Student: The target is a Sutterella protein with a peptidase S24/S26A/S26B/S26C domain. Its site mixes exposed strand backbone, greasy side chains and charged loops. How can one small binder satisfy all three?

Target: MTPSPAPDELKPQSSVRRRMGLVCRNTHRYQLVRLSLFAGCGFPSPAADCRDERVTLDQILVRRPLSSFLIEVDGDAMADAGILAGDILVIDRSAEQRSGSIVLASYLGEFVVRRLRFDAKGKPELHAENSQYRTAVIRPREGDQFDIEGVAVGLTRELT

Starting binder, 93 residues: PSPKEVLVDEFIEQTEVFGRRSERFLARLRELLRKLLNGEGPAARVLRQIAEAIRKFGKDILFFIDVLRRFIVLWEAIENGNDDNVYLPPPEN

Here is the predicted structure of the unmutated complex.
Amino acid sequence: MTPSPAPDELKPQSSVRRRMGLVCRNTHRYQLVRLSLFAGCGFPSPAADCRDERVTLDQILVRRPLSSFLIEVDGDAMADAGILAGDILVIDRSAEQRSGSIVLASYLGEFVVRRLRFDAKGKPELHAENSQYRTAVIRPREGDQFDIEGVAVGLTRELT
Amino acid sequence: PSPKEVLVDEFIEQTEVFGRRSERFLARLRELLRKLLNGEGPAARVLRQIAEAIRKFGKDILFFIDVLRRFIVLWEAIENGNDDNVYLPPPEN
Repeated sequence: MTPSPAPDELKPQSSVRRRMGLVCRNTHRYQLVRLSLFAGCGFPSPAADCRDERVTLDQILVRRPLSSFLIEVDGDAMADAGILAGDILVIDRSAEQRSGSIVLASYLGEFVVRRLRFDAKGKPELHAENSQYRTAVIRPREGDQFDIEGVAVGLTRELT
Repeated sequence: PSPKEVLVDEFIEQTEVFGRRSERFLARLRELLRKLLNGEGPAARVLRQIAEAIRKFGKDILFFIDVLRRFIVLWEAIENGNDDNVYLPPPEN
């Protein structure tokens, strides 16, 4: 009988296929003047500056472009949270990291997408969410390579 | 507010989230962003002073340098009247 190989289970599998930048449409985000040209006509609309019904996905999903970027998800660690391989997540590096947030974290040299929790002592835990199999909870120890890179605040998926 | 004022306010918002770690850094960064908005001196000089302030205060340097790089890209687009898409690359690390 051969002994089991040395485990590699200290390092999680990556949840990130690739990192991507944002494309920002300057005319929509920083062009408030055109909307203001219609404000002098309206009375019942207190949001006359927002009468432009045309929006882009970045306006909906990216609140803070200066601190946000995209990742393409790899693996299925968060499938029960509705996050699938190939999904594009918006990661905001300045969003508040609360218990229950879905975060992008680096742990032992790998990037993972997990549910952030805190134990009774306030130490962070990273929980996968997939009922088809068990993934170990990541509980960083003092001295581990561990950082929370940002909070997942948006998701897009091409359905065809 | 003008497009540059919106962009400056967005940068200042980042200092409110992270800058609770250093009031001196917050104050210096806000001062320099206001100088930039008011046209007090050449923009390139003020931007270098912002970069120097980020490096001097030592906290979250990589984050704020990345924010500054993105800010400069958007600032230049506004300055040039560029209505096209503007690319903001992902952080390097």

Tutor: It starts with two helices against target Y30, L66 and R93, and a tail paired with the target strand at L22 and C24. All structures and binding effects here are computed, not observed.

Student: Take E10Y+L88Y. Binder E10 hydrogen-bonds to target Y30, while binder L88 pairs with the backbone of target L22 and touches L22, C24 and P65. Which way does affinity shift?

Tutor: Sharply downward, by prediction. The mutant has no reliable docked position, so its contacts are unknown. Either tyrosine may be too bulky.

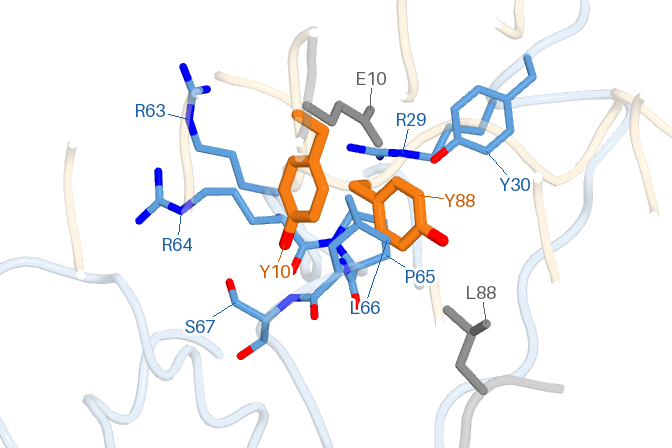
L88Y and E10Y overlaid on the earlier pose near target Y30, P65 and L66, with old side chains gray, new ones orange and target residues blue. These views use one predicted model apiece and draw its polar contacts as dashes; the text follows the consensus of the predictions, so the two can differ.

Student: What does E10D+R70K+Y87E do to binding? Besides E10, it alters binder R70, which hydrogen-bonds to the backbone of target P65 and S68, and binder Y87, which covers target G21.

Tutor: It greatly impairs predicted binding, leaving the placement uncertain. Lysine keeps the charge but lacks arginine's spread of hydrogen-bond donors, though any of the substitutions could be responsible.

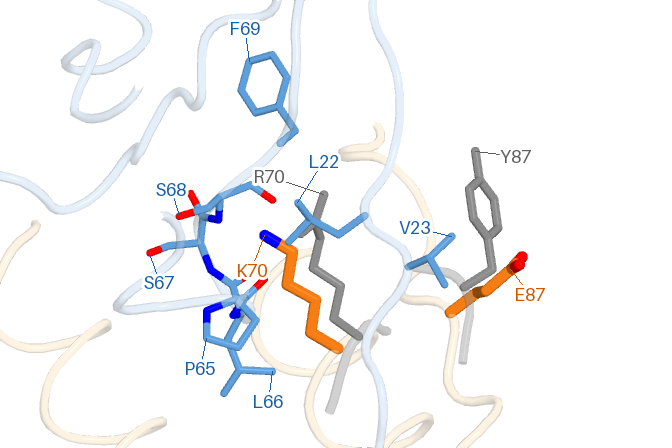
R70K and Y87E overlaid near target V23, P65 and S68.

Student: Would E10R+Q14L+E92D bind more strongly? Binder E10 meets target Y30, binder Q14 hydrogen-bonds to target S67 and S94, and binder E92 has no steady partner.

Tutor: No, it is predicted to bind far more weakly, with no dependable pose. Leucine cannot make glutamine's hydrogen bonds, and arginine brings positive charge near target R64, so both are suspects.

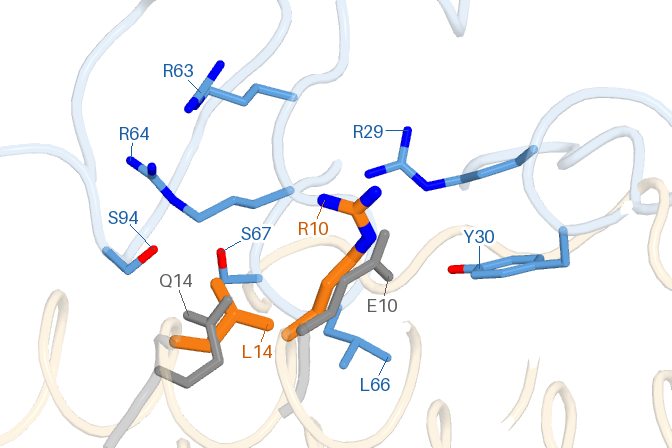
E10R and Q14L overlaid near target Y30, R64, S67 and S94.

Student: Binder L7 touches target Y30 and L66, binder Y87 covers target G21, and binder P90 rests against target R19, M20, G21 and F69. Predict the direction for L7A+Y87L+P90Y.

Tutor: Computed affinity falls steeply, and the docking is unresolved. Alanine offers less hydrophobic surface, while tyrosine may not fit where the compact proline sits.

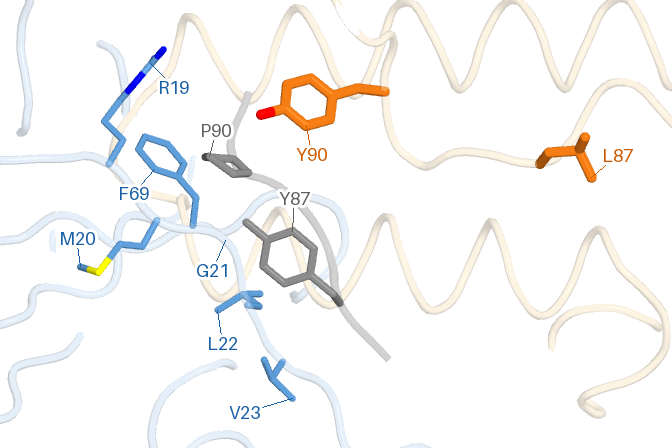
P90Y and Y87L overlaid near target R19, G21 and F69.

Student: Explain the effect of V6E+F18W+V86N. Binder V6 touches target Y30, binder F18 touches target R93 and S94, and binder V86 pairs with the backbone of target C24.

Tutor: Modelled binding suffers badly, and no trustworthy complex emerges. Asparagine favors strands less than valine does, which might loosen the tail, but the other substitutions cloud that explanation.

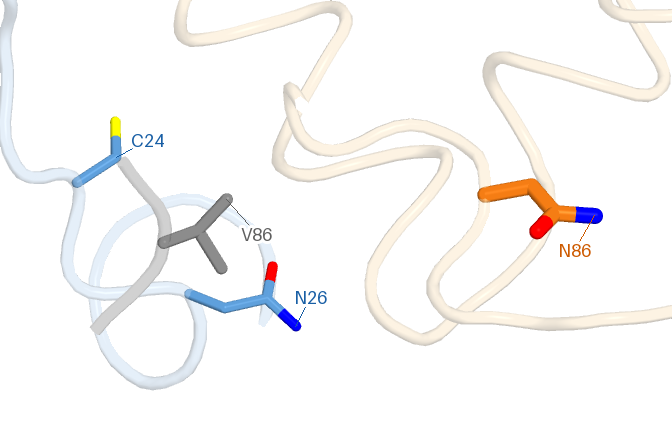
V86N overlaid near target C24 and N26.

Student: If the binder carried F11S+V67I, would it hold tighter? Binder F11 only grazes target L66, while binder V67 sits against it.

Tutor: No, it is expected to weaken greatly, with no settled position. Losing phenylalanine might destabilize the helix pair, or isoleucine might crowd target L66.

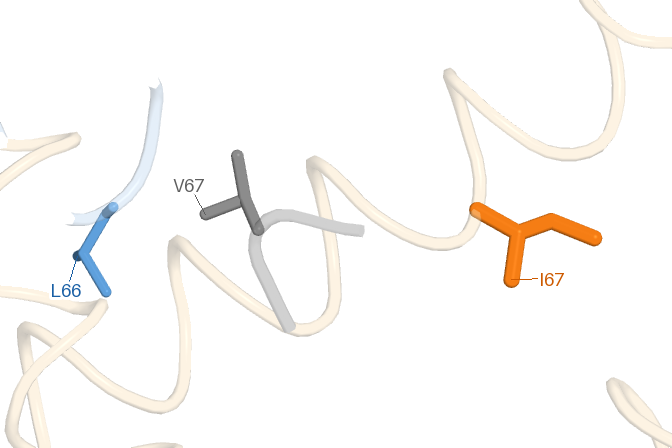
V67I overlaid beside target L66.

Student: Where does D66R+D83S+N93K move affinity? Binder D66 forms a salt bridge with target R93. Binder D83 brushes target T27, and binder N93 brushes target R19 and E149.

Tutor: Downward, in the prediction. Binder R66 puts a positive charge beside target R93, a plausible source of repulsion, while S83 and K93 remain marginal. Binder Q14 also trades its bonds to target S67 and S94 for backbone bonds at L66 and S67.

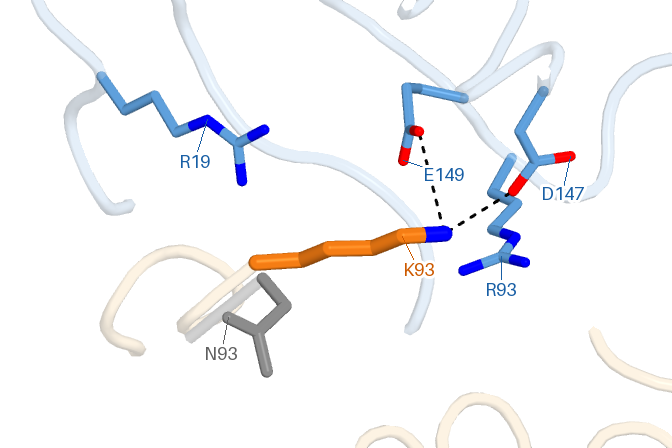
N93K near target R19, R93, D147 and E149.

Student: What about L7V+D66K, changing binder L7 against target Y30 and L66, and binder D66 opposite target R93?

Tutor: Predicted binding is severely impaired, and the pose is unreliable. Both mutants with a positive residue at 66 fare poorly, as do both that shorten L7, though neither effect is isolated.

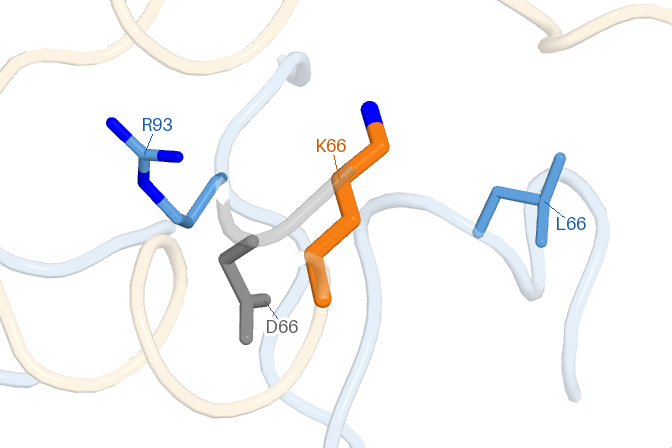
D66K near target L66 and R93.

Student: Would E16Q+L62K+V73A strengthen binding? None of these binder helix residues has a steady target contact.

Tutor: Yes, predicted binding gets stronger, making this the best design so far, and all three carry forward. The new side chains also stay off the target, but binder A77 now touches target N26. The helices may settle differently; the contacts do not reveal which substitution helps.

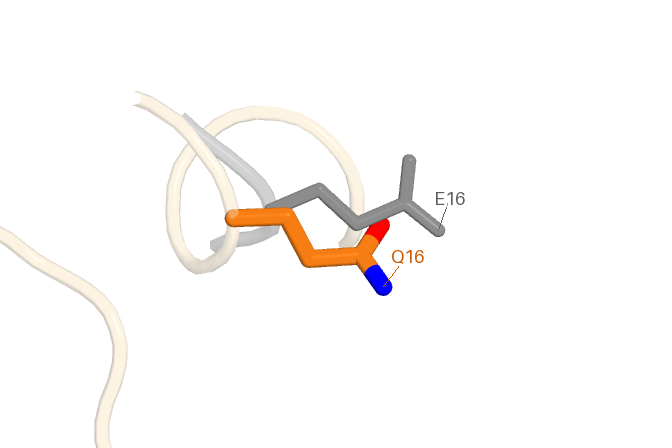
E16Q, with no target residue close enough to draw.

Student: From that design, which direction does F63W+D83P take? Binder F63 lies against target S67 and R93, and binder D83 skims target R25, N26 and T27.

Tutor: Affinity likely drops. Binder W63 keeps target R93 but loses S67, P83 still only skims its neighbors, and binder Q14 gains contact with target L66. The larger ring may fit less well, although proline could also contribute.

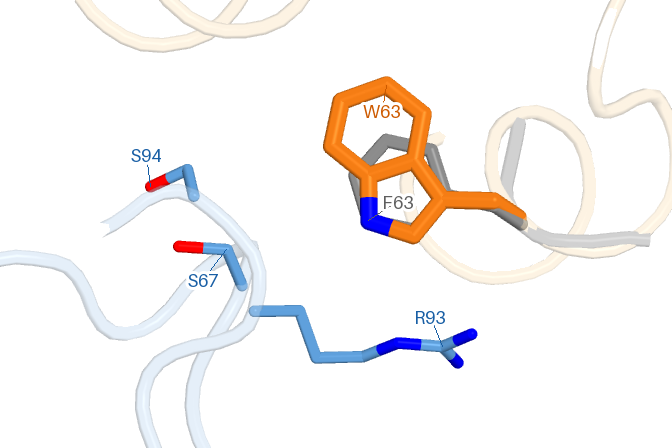
F63W near target S67, R93 and S94.

Student: What does R20K+R70E+Y87E do? Binder R20 has no steady partner, binder R70 bonds to the backbone of target P65 and S68, and binder Y87 covers target G21.

Tutor: It greatly impairs computed binding, and the placement becomes doubtful. Glutamate cannot donate hydrogen bonds to backbone carbonyls. However, both mutants that replace R70 also carry Y87E, so their effects cannot be separated.

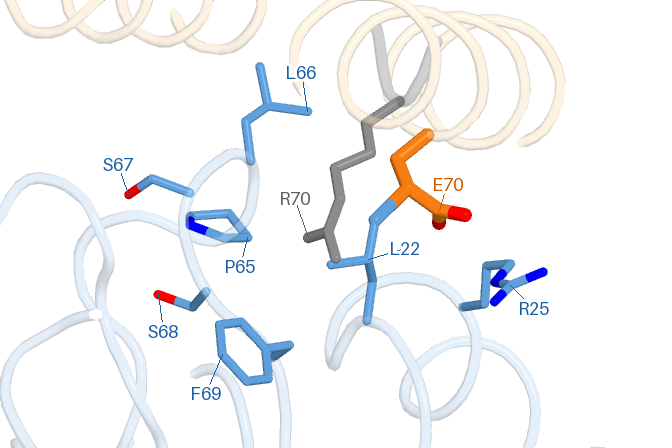
R70E near target P65, L66 and S68.

Student: Would T15I+N38R bind better? Both positions are in the binder's first helix, without lasting target contacts.

Tutor: No, it is predicted to weaken instead. Neither new residue engages the target, and binder L88 loses its packing against target L22. The contacts do not explain that distant change.

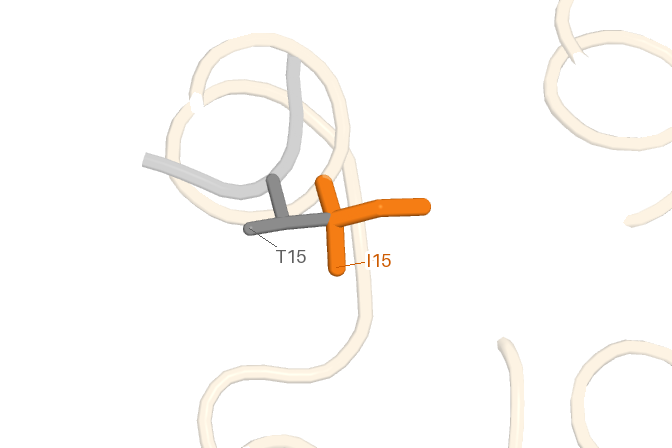
T15I, with no target residue within drawing range.

Student: Predict the shift for D83P+P90G. Binder D83 skims target R25, N26 and T27, and binder P90 lies against target R19, M20, G21 and F69.

Tutor: Far downward, as modelled. Binder P83 gains backbone hydrogen bonds with target N26 and T27, and binder L88 gains packing with target C24. But G90 hardly reaches its neighbors, and binder A77 leaves target N26. Glycine removes both proline's contact surface and its rigidity, which probably outweighs the gains.

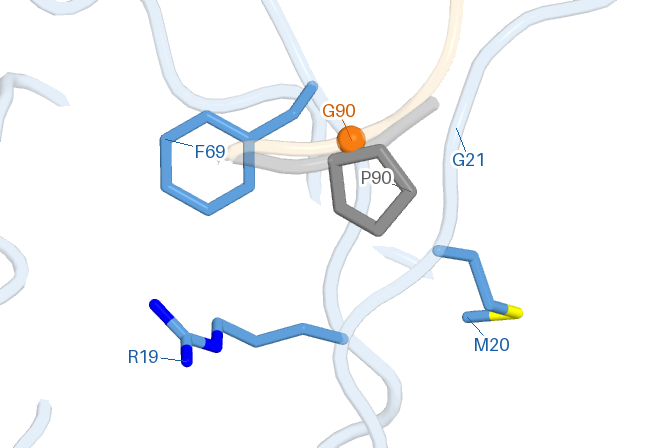
P90G near target R19, M20, G21 and F69.

Student: How does V86F+P91E affect binding? Binder V86 pairs with target C24 and touches N26. Binder P91 bonds through its backbone to target R19 and touches F69 and R93.

Tutor: It is expected to impair it heavily, with no credible docking. Phenylalanine may crowd the strand pairing, and glutamate gives up a rigid ring that suits target F69.

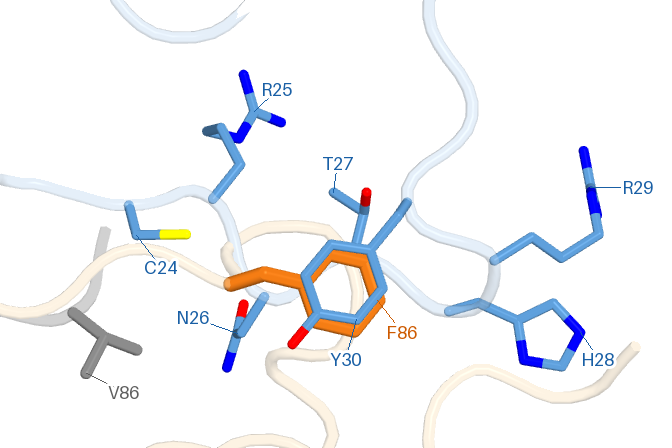
V86F overlaid near target C24, R25 and N26.

Student: Would N85S+L88F+P91A tighten binding? Binder N85 touches target V23, binder L88 touches target L22 and P65, and binder P91 touches target F69 and R93.

Tutor: No, predicted binding is much weaker, and the arrangement is uncertain. Both aromatic replacements of L88 occur in poor mutants, suggesting limited room, but so do both replacements of P91.

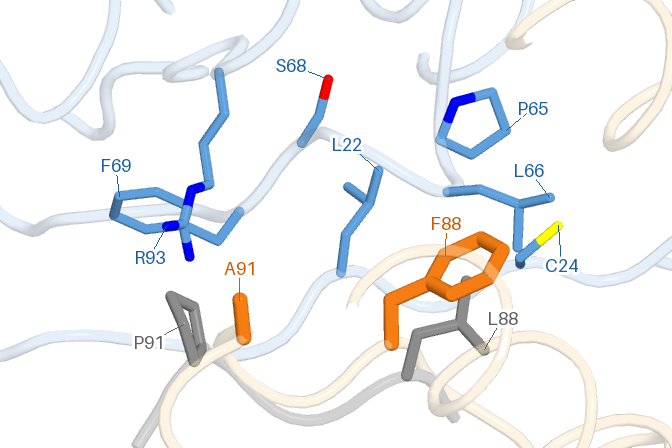
L88F and P91A near target L22, P65, F69 and R93.

Student: Which way does T15I+S22A move affinity? Neither of these first-helix binder residues contacts the target steadily.

Tutor: Strongly upward, by prediction. This becomes the best design so far, keeping both substitutions. Neither new residue touches the target steadily, but binder Q14 gains contact with target L66, binder R21 bonds to the backbone of target R93, and binder R45 meets target E142. Meanwhile binder F18 leaves target S94, binder N82 loses its bond to target N26, and binder D66 loses its salt bridge.

Alanine favors helices more than serine does, so it may steady the scaffold. Since T15I also appears in a weaker mutant, S22A is a tempting explanation, but it never appears alone.

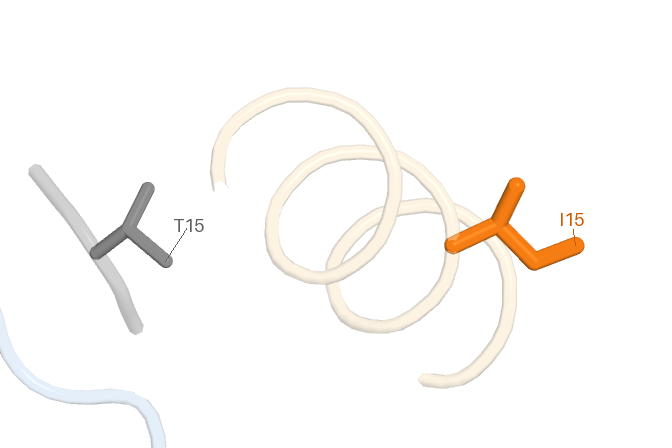
T15I with the two designs overlaid and no target residue near enough to draw.

Student: Explain what V6W+V86W does to that design. Binder V6 touches target Y30, and binder V86 pairs with the backbone of target C24.

Tutor: It impairs predicted binding. Binder W6 meets target P65 instead of Y30, W86 loses the strand pairing, and binder E10 loses target R64 and L66. The bulky rings probably displace these segments, and the return of binder D66's salt bridge does not compensate.

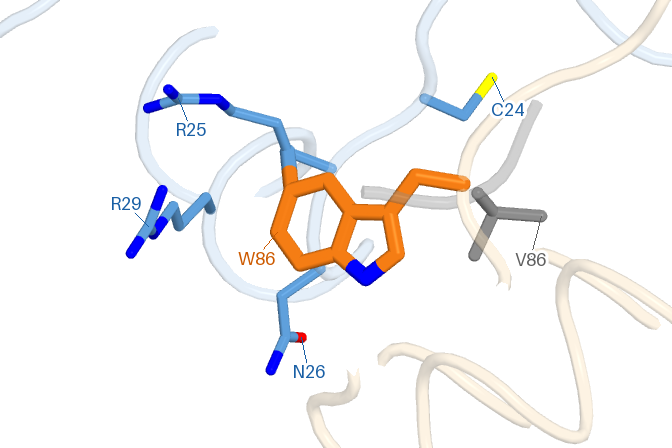
V86W near target C24, R25 and N26.

Student: So which design is best overall?

Tutor: The one carrying T15I+E16Q+S22A+L62K+V73A. It has a confidently modelled interface and is predicted to bind far better than the start.

Final binder: PSPKEVLVDEFIEQIQVFGRRAERFLARLRELLRKLLNGEGPAARVLRQIAEAIRKFGKDIKFFIDVLRRFIALWEAIENGNDDNVYLPPPEN

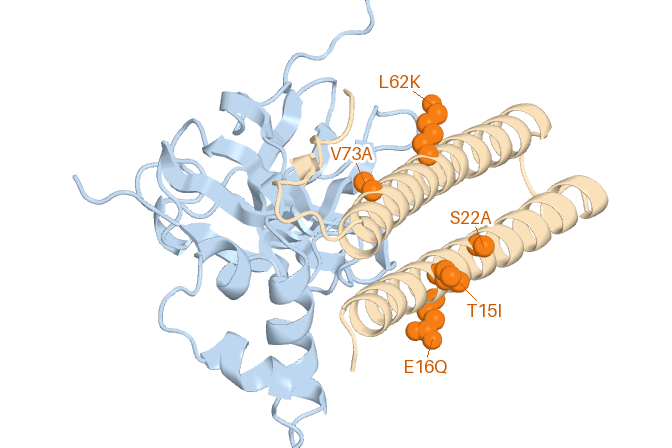
The final complex, with the target pale blue, the binder pale orange and side chains that differ from the start as orange spheres.

Student: What does this target want from a binder?

Tutor: The predictions favor a tail with compact, hydrophobic side chains. Binder V86 and L88 pair with target C24 and L22, Y87 covers target G21 and V23, and the rigid P90 and P91 lie against target F69.

On the helices, they favor aliphatic binder V6, L7, V67 and L74 around target Y30 and L66, with binder F63 against target R93. Polar groups need matching partners: binder E10 and R70 bond to the target loop's backbone, Q14 to target S67 and S94, and E13 to target R64. Basic binder R24, R45, R55 and K59 meet the target's acidic E96, E142, D147 and E149, though no mutant probes those pairs.

They disfavor larger aromatics at binder positions 6, 63, 86 and 88, replacing the prolines at 90 and 91, shortening L7, and positive charge at 66. Every mutant combines substitutions, so these preferences are inferences. Both predicted gains come from keeping the contact residues and adjusting helix positions that do not themselves hold the target.